Researcher: The target is a bacterial cupin type-2 domain-containing protein: MKITNKLPVKNSKVNIKEKLELFHDYWNPRIVGELNGQYVKLAKFKGEFIWHKHEHEDELFLVIDGEFDMEFPDKTITVKEGEFLIVSAGVEHRSVARKEVSVLVFEPQSTINTGEVKNERTKEELETI

The starting nanobody, numbered sequentially along the chain, is: QVQLVESGGGSVQPGESLRLSCQASGRTFDIYMMAWYRQAPGKQRELVARIFKGGTKEYGDSAWGRFTISRDNTRNTVYLQMTSLNVEDTAVYYCNGVPALDEPGSGPPQYWGRGTQVTVSS

Predicted starting complex, target first:
Amino acid sequence: MKITNKLPVKNSKVNIKEKLELFHDYWNPRIVGELNGQYVKLAKFKGEFIWHKHEHEDELFLVIDGEFDMEFPDKTITVKEGEFLIVSAGVEHRSVARKEVSVLVFEPQSTINTGEVKNERTKEELETI
Amino acid sequence: QVQLVESGGGSVQPGESLRLSCQASGRTFDIYMMAWYRQAPGKQRELVARIFKGGTKEYGDSAWGRFTISRDNTRNTVYLQMTSLNVEDTAVYYCNGVPALDEPGSGPPQYWGRGTQVTVSS
């Protein structure tokens, strides 16, 4: 039986490091908070994601531990621990992590991880932890 | 393996209190997070409260302000102190434990108790 969790009530703290101990798979974000129609998600990356874009959503990627490359068609930006990058709506990109990286993702609740691409990497329903 | 055994359930009247206990045995040093869930008839199992190894506590909407989770590391026991109980708190309460995993790429198995019944009625 799959566990169905609700988000913690607001006005309570969330410890990110403790949440990151609850999962160890890659490219499968977990919801740890919500505000103003957006989710706060945690994910771990390793390897290469797919090229995709989000027609209507901006995405913030904040590195908690480690580092990764955000690849664009014409450039690559390395995002290190304590740094974040916002990918604007409509911009094609993919994340590449040589080693495991832990990332906070902040984005609208409508955002699907593979954007307009549908394949085996697509996560339409995310676990709340 | 970890075994979880709940106790402290029973029948009470509205406004009364109960304290649930969950005792863990076996390889308990692997347990990173302990939680209480509940399931009323015809409803999905829902989070009541959880406590992480580092001491952070989280509460579901139904528990906020009325229930307190705590733990006793020397007894490998987690508690749920329930106050101001009402009829809507009638459910089977389940203890849940989540181990810390060292291997990336998979979700951890979870441990569940058999549950303890709490009934609140006039």

Modeller: None of these binders has been made or tested, so all structures and binding effects are predictions.

Researcher: Would E58D/Y59K, in the binder's CDR2, hurt how it sticks to the target?

Modeller: Yes, it's predicted to hurt. E58 forms a salt bridge with target K19 and rests against target P8, while Y59 only grazes the target. Aspartate keeps the charge but is one carbon shorter, so it may not reach K19. The candidate has no reliable pose, however, and the two mutations can't be separated.

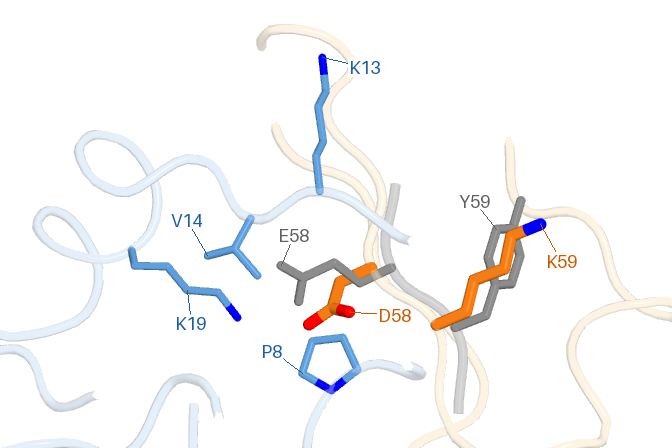
E58D/Y59K on the earlier pose near target P8 and K19, with old side chains gray, new ones orange and target residues blue. Here and below, any dashes link polar atoms that lie close in one sampled model; the description keeps to bonds found in a majority of the models.

Researcher: Does F52Q/G54S/L101E/S106G, spread over CDR2 and CDR3, reduce affinity?

Modeller: Yes, predicted affinity drops, and the placement becomes uncertain. In the starting design, F52 lies against target E18, K19 and L22, and L101 against target H24, while G54 and S106 make little contact. Turning two hydrophobic contact residues polar is a plausible cause, though neither is changed alone.

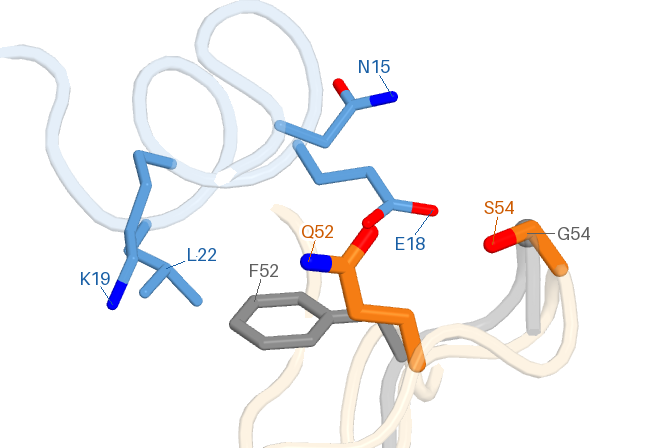
F52Q/G54S overlaid on the earlier pose, beside target E18, K19 and L22.

Researcher: Is R50P/P104G, again in CDR2 and CDR3, an upgrade?

Modeller: No, it's a predicted downgrade, with no dependable pose. R50 packs against target I129 and hydrogen-bonds to its backbone, but also sits near the like-charged target K19. Proline removes that charge, yet offers no hydrogen bond donor and may distort the backbone. Glycine at 104, which has only glancing contacts, could also loosen CDR3.

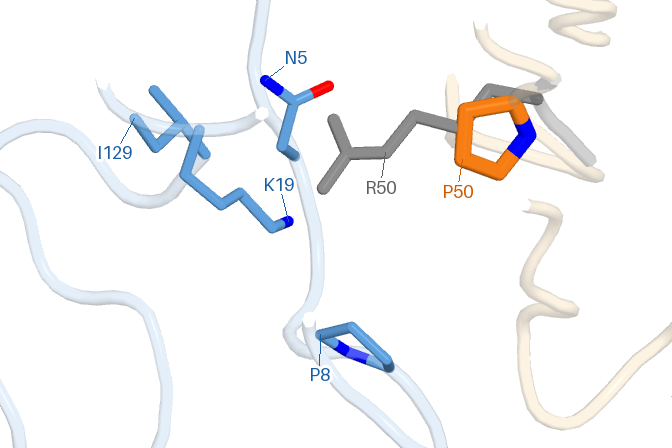
R50P overlaid on the earlier pose, near target K19 and I129.

Researcher: Would R50Q alone be a step backward?

Modeller: No, the prediction is a large step forward. Q50 gives up the I129 contacts and hydrogen-bonds to target K6. A neutral amide probably suits this spot because it avoids repelling K19 and can still accept a bond from a lysine. Elsewhere, binder Y32, Q44 and E58 gain packing on target L22, N5 and V9 respectively, while Y37 loses its bond to target N5 and W64 leaves target V9. This becomes the best design so far.

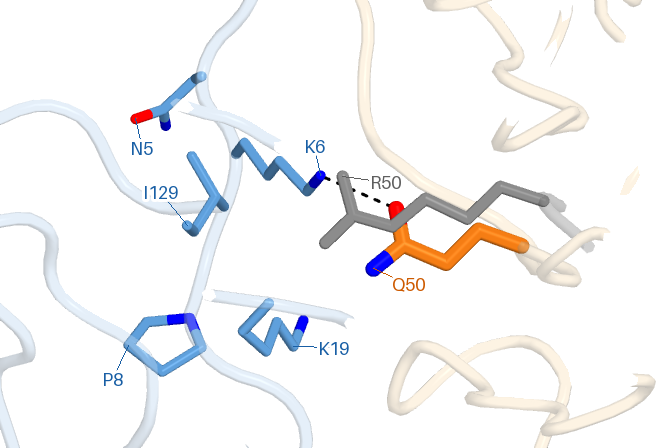
R50Q with target K6, K19 and I129.

Researcher: Would adding Y32Q in CDR1 and K53R/K57A/Y59F in CDR2 hurt binding?

Modeller: No, it should help, actually. Y32 packs against target E18, E21 and L22. Glutamine keeps the latter two contacts and adds hydrogen bonds to E21 and the E18 backbone, a good match for this acidic stretch of helix. Position 53 still has no steady contact, 57 stays peripheral, and F59 retains a backbone bond to target S12. Q32 is the likeliest contributor, but it isn't isolated. All four carry forward.

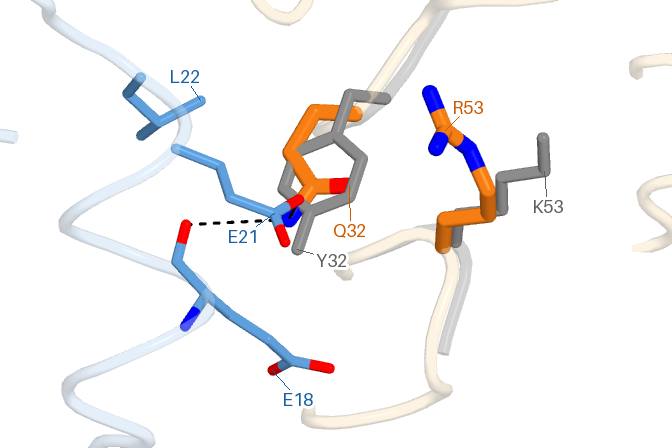
Y32Q/K53R with target E18, E21 and L22.

Researcher: Does E103A, in CDR3, reduce affinity?

Modeller: No, it leaves predicted affinity about as is. Glutamate and alanine both just brush target H24, so the charge here seems to contribute little. The best design so far keeps E103.

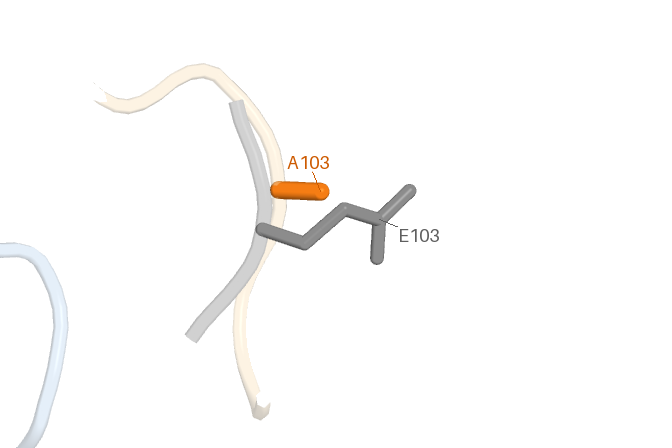
E103A, with no target residue near enough to draw.

Researcher: Is A57S/E58Q/L101Y/P104T, across CDR2 and CDR3, an upgrade over the best design so far?

Modeller: No, it's a steep predicted downgrade, without a trustworthy pose. E58 packs against target V9 and S12 and pairs with K19, and neutral glutamine can't form that salt bridge. Tyrosine also puts a bulkier group where L101 meets target H24. Either could matter, as could the more peripheral changes at 57 and 104.

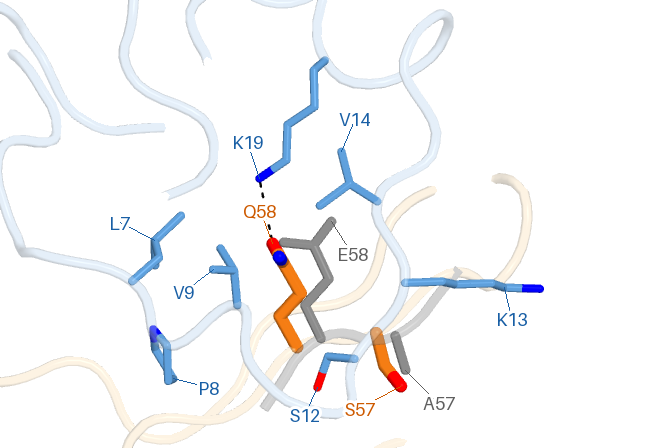
E58Q/A57S with target V9, S12, K13 and K19.

Researcher: Would V98K, at the base of CDR3, be a step backward?

Modeller: Yes, modelled binding worsens sharply. V98 packs against target L22, whereas lysine hardly reaches it. The framework shifts too: binder Q44 trades target N5 for K2, and R45 gains backbone bonds to target K2 and T4. As a lone mutation, this suggests that L22 needs a compact nonpolar neighbour here rather than a long, charged one.

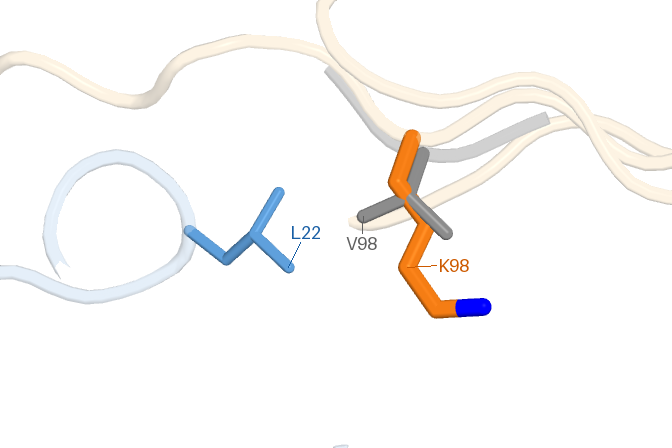
V98K beside target L22.

Researcher: Would G54I/E58D, both in CDR2, hurt?

Modeller: Yes, it's predicted to hurt badly, and no clear binding position emerges. G54 only skims target E18, but a branched side chain may strain the loop. Aspartate again shortens the acid that pairs with target K19. Every candidate changing E58 has fared worse, though always alongside other mutations.

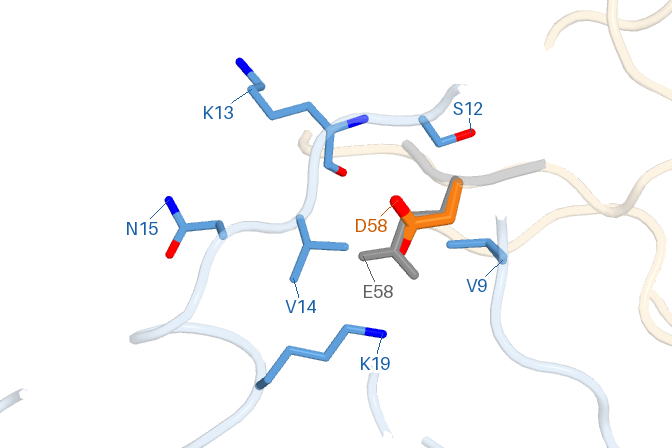
E58D overlaid on the earlier pose, near target V9, S12 and K19.

Researcher: Does P109E/Q110Y, late in CDR3, reduce affinity?

Modeller: No, it raises predicted affinity. Q110 makes only faint contact with target M1 and E127. Tyrosine packs against target K2 and E127 and hydrogen-bonds to E127, offering both a broad ring and a polar tip. CDR3 also gains backbone-to-backbone bonds, from L101 to target E21 and from G105 and S106 to target H24. Position 109 has no steady contact either way, but losing proline may let the loop settle, so the credit stays with the pair. Both join the best design so far.

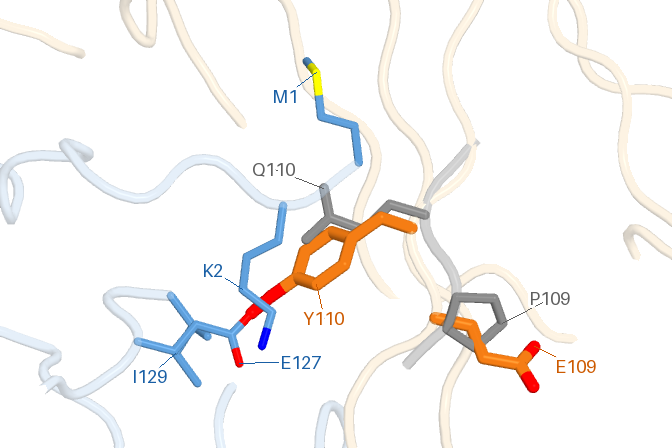
Q110Y/P109E with target M1, K2 and E127.

Researcher: Is F52Y/F59I/S106L/Y110L, in CDR2 and CDR3, an upgrade?

Modeller: No, it's a major predicted downgrade, and the pose is unreliable. Leucine at 110 can't make tyrosine's hydrogen bond to target E127, and F52Y adds a hydroxyl to the ring lying on the target helix. F59 and S106 bond through their backbones, to target S12 and to H24 and D25 respectively, so new side chains might disturb those bonds indirectly. No single cause can be picked out.

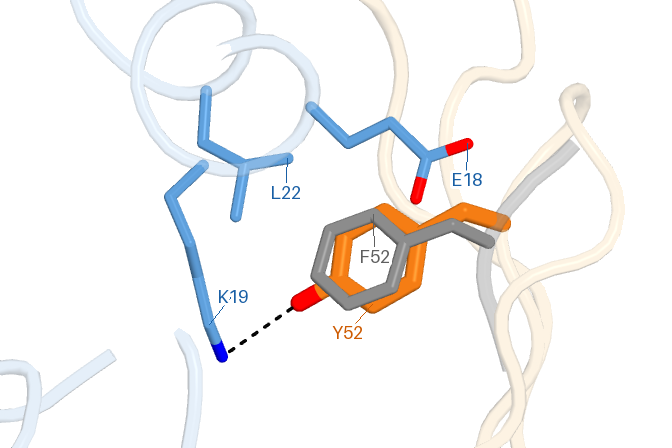
F52Y with target E18, K19 and L22.

Researcher: Would P108G, in CDR3, be a step backward?

Modeller: Yes, a long step back in predicted binding. P108 packs against target F23, and glycine keeps no steady contact. Binder S106 also loses its backbone bonds to target H24 and D25, and R45 leaves target M1. Proline probably does two jobs, supplying a nonpolar surface and holding the loop in shape for backbone pairing.

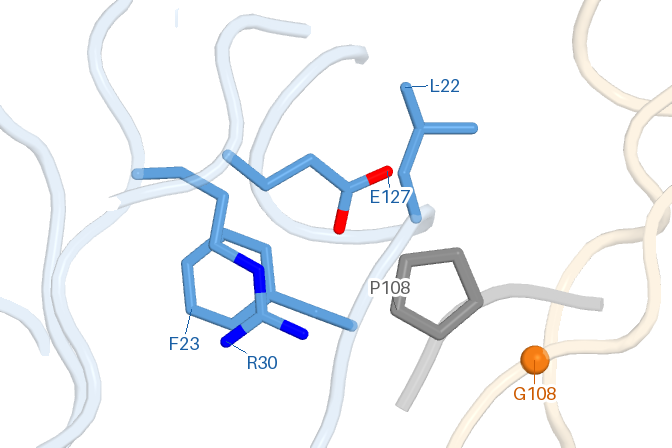
P108G near target L22, F23 and R30.

Researcher: Would G54H, in CDR2, hurt?

Modeller: Yes, it's expected to weaken binding. Both residues merely graze target E18, so the contacts don't explain it. The loop may favor a backbone shape that glycine adopts easily, which would fit the candidates carrying serine or isoleucine here too.

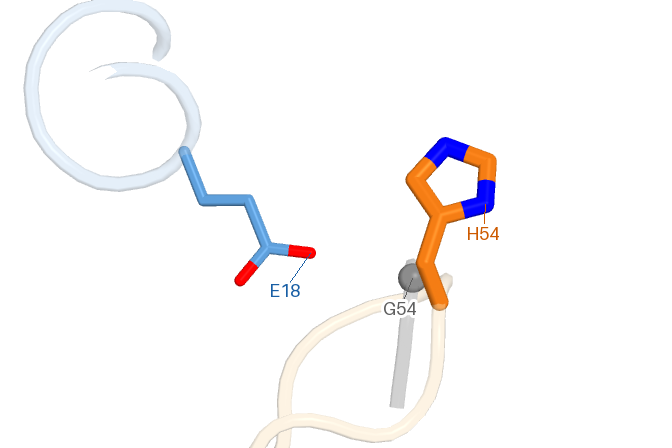
G54H beside target E18.

Researcher: Does F52P/D102F, in CDR2 and CDR3, reduce affinity?

Modeller: Yes, predicted affinity falls steeply, with no convincing pose. Proline removes the aromatic ring spanning target E18, K19 and L22 and constrains the backbone. D102 has only slight contact with target H24, so F52P is the stronger suspect, although a bulky hydrophobe at 102 could also upset CDR3.

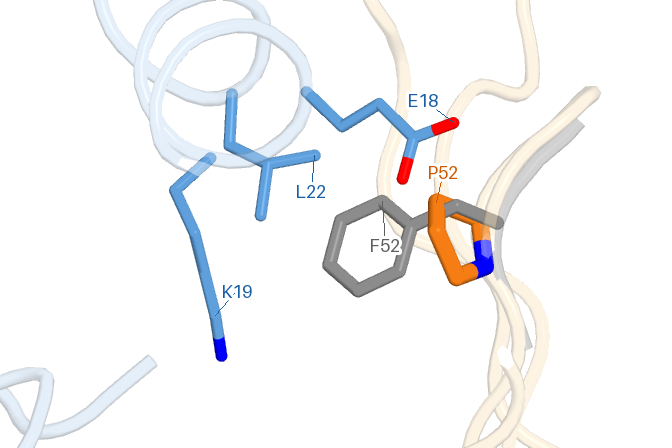
F52P overlaid on the earlier pose, beside target E18, K19 and L22.

Researcher: Is Q32F/M33F/L101I/D102A, in CDR1 and CDR3, an upgrade?

Modeller: No, it's a large predicted downgrade. Q32's bonds to target E18 and E21 vanish, and F32 finds no steady contact. I101 likewise loses leucine's packing on target L22 and F23 and its backbone bond to E21. F33 still touches L22 as methionine does, and A102 now rests on target H24, but these apparently can't offset losing two anchors.

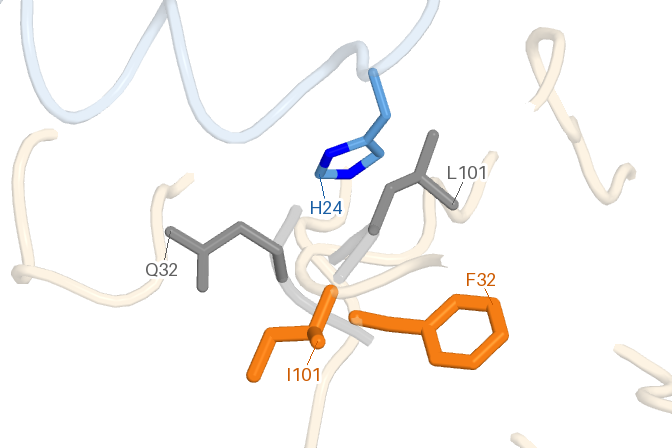
Q32F/L101I near target H24, with the old binder overlaid on the new pose.

Researcher: Would D102E/E103T/P104D/G107L, all in CDR3, be a step backward?

Modeller: Yes, computed binding worsens greatly. P104 packs against target H24 and Y26, whereas D104, like E102 and T103, holds no steady contact. L107 gains packing on H24, but G105 and S106 lose their backbone bonds to it, and Q32 loses its bond to the target E18 backbone. Replacing both a proline and a glycine probably reshapes the loop, though the four effects can't be untangled.

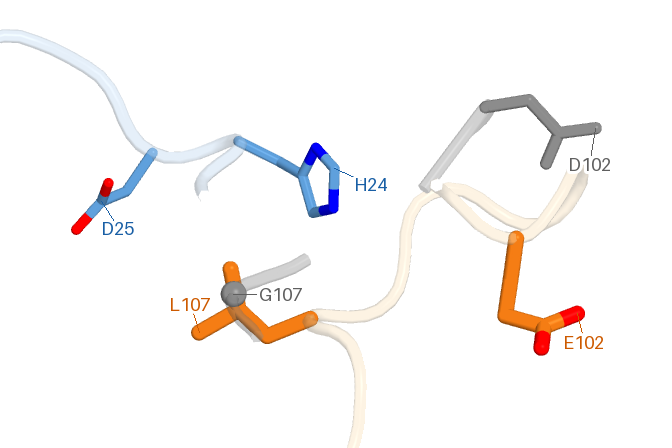
G107L/D102E near target H24 and D25, with the old binder overlaid on the new pose.

Researcher: Which design is best overall?

Modeller: The one carrying Y32Q/R50Q/K53R/K57A/Y59F/P109E/Q110Y. It is predicted to bind far better than the start, with a confidently modelled interface: QVQLVESGGGSVQPGESLRLSCQASGRTFDIQMMAWYRQAPGKQRELVAQIFRGGTAEFGDSAWGRFTISRDNTRNTVYLQMTSLNVEDTAVYYCNGVPALDEPGSGPEYYWGRGTQVTVSS

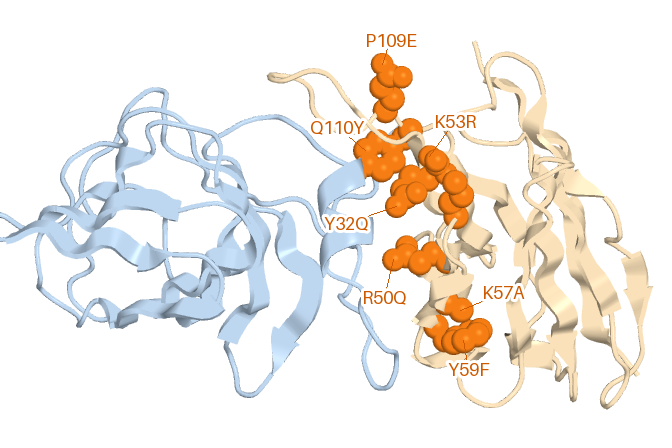
The final complex, with the target pale blue, the binder pale orange and side chains that differ from the start as orange spheres.

Researcher: What does this target want from a binder?

Modeller: The predictions favor nonpolar cover for target L22, supplied by binder M33, F52, V98 and L101, with polar partners around it. Those are glutamine at 32 for target E18 and E21, a neutral amide at 50 for target K6, and a full-length glutamate at 58 for target K19. They also favor a CDR3 shaped to pair its backbone with target H24 and D25, with prolines at 104 and 108 and a tyrosine at 110 reaching target K2 and E127. Framework residues Y37, Q44, R45 and W112 hold the target's N-terminal stretch.

The clearest things to avoid, each seen through a single mutation, are arginine at 50, lysine at 98, glycine at 108 and histidine in place of G54. Replacing F52, E58 or L101 also looks unfavorable, though that evidence comes only from combined mutations.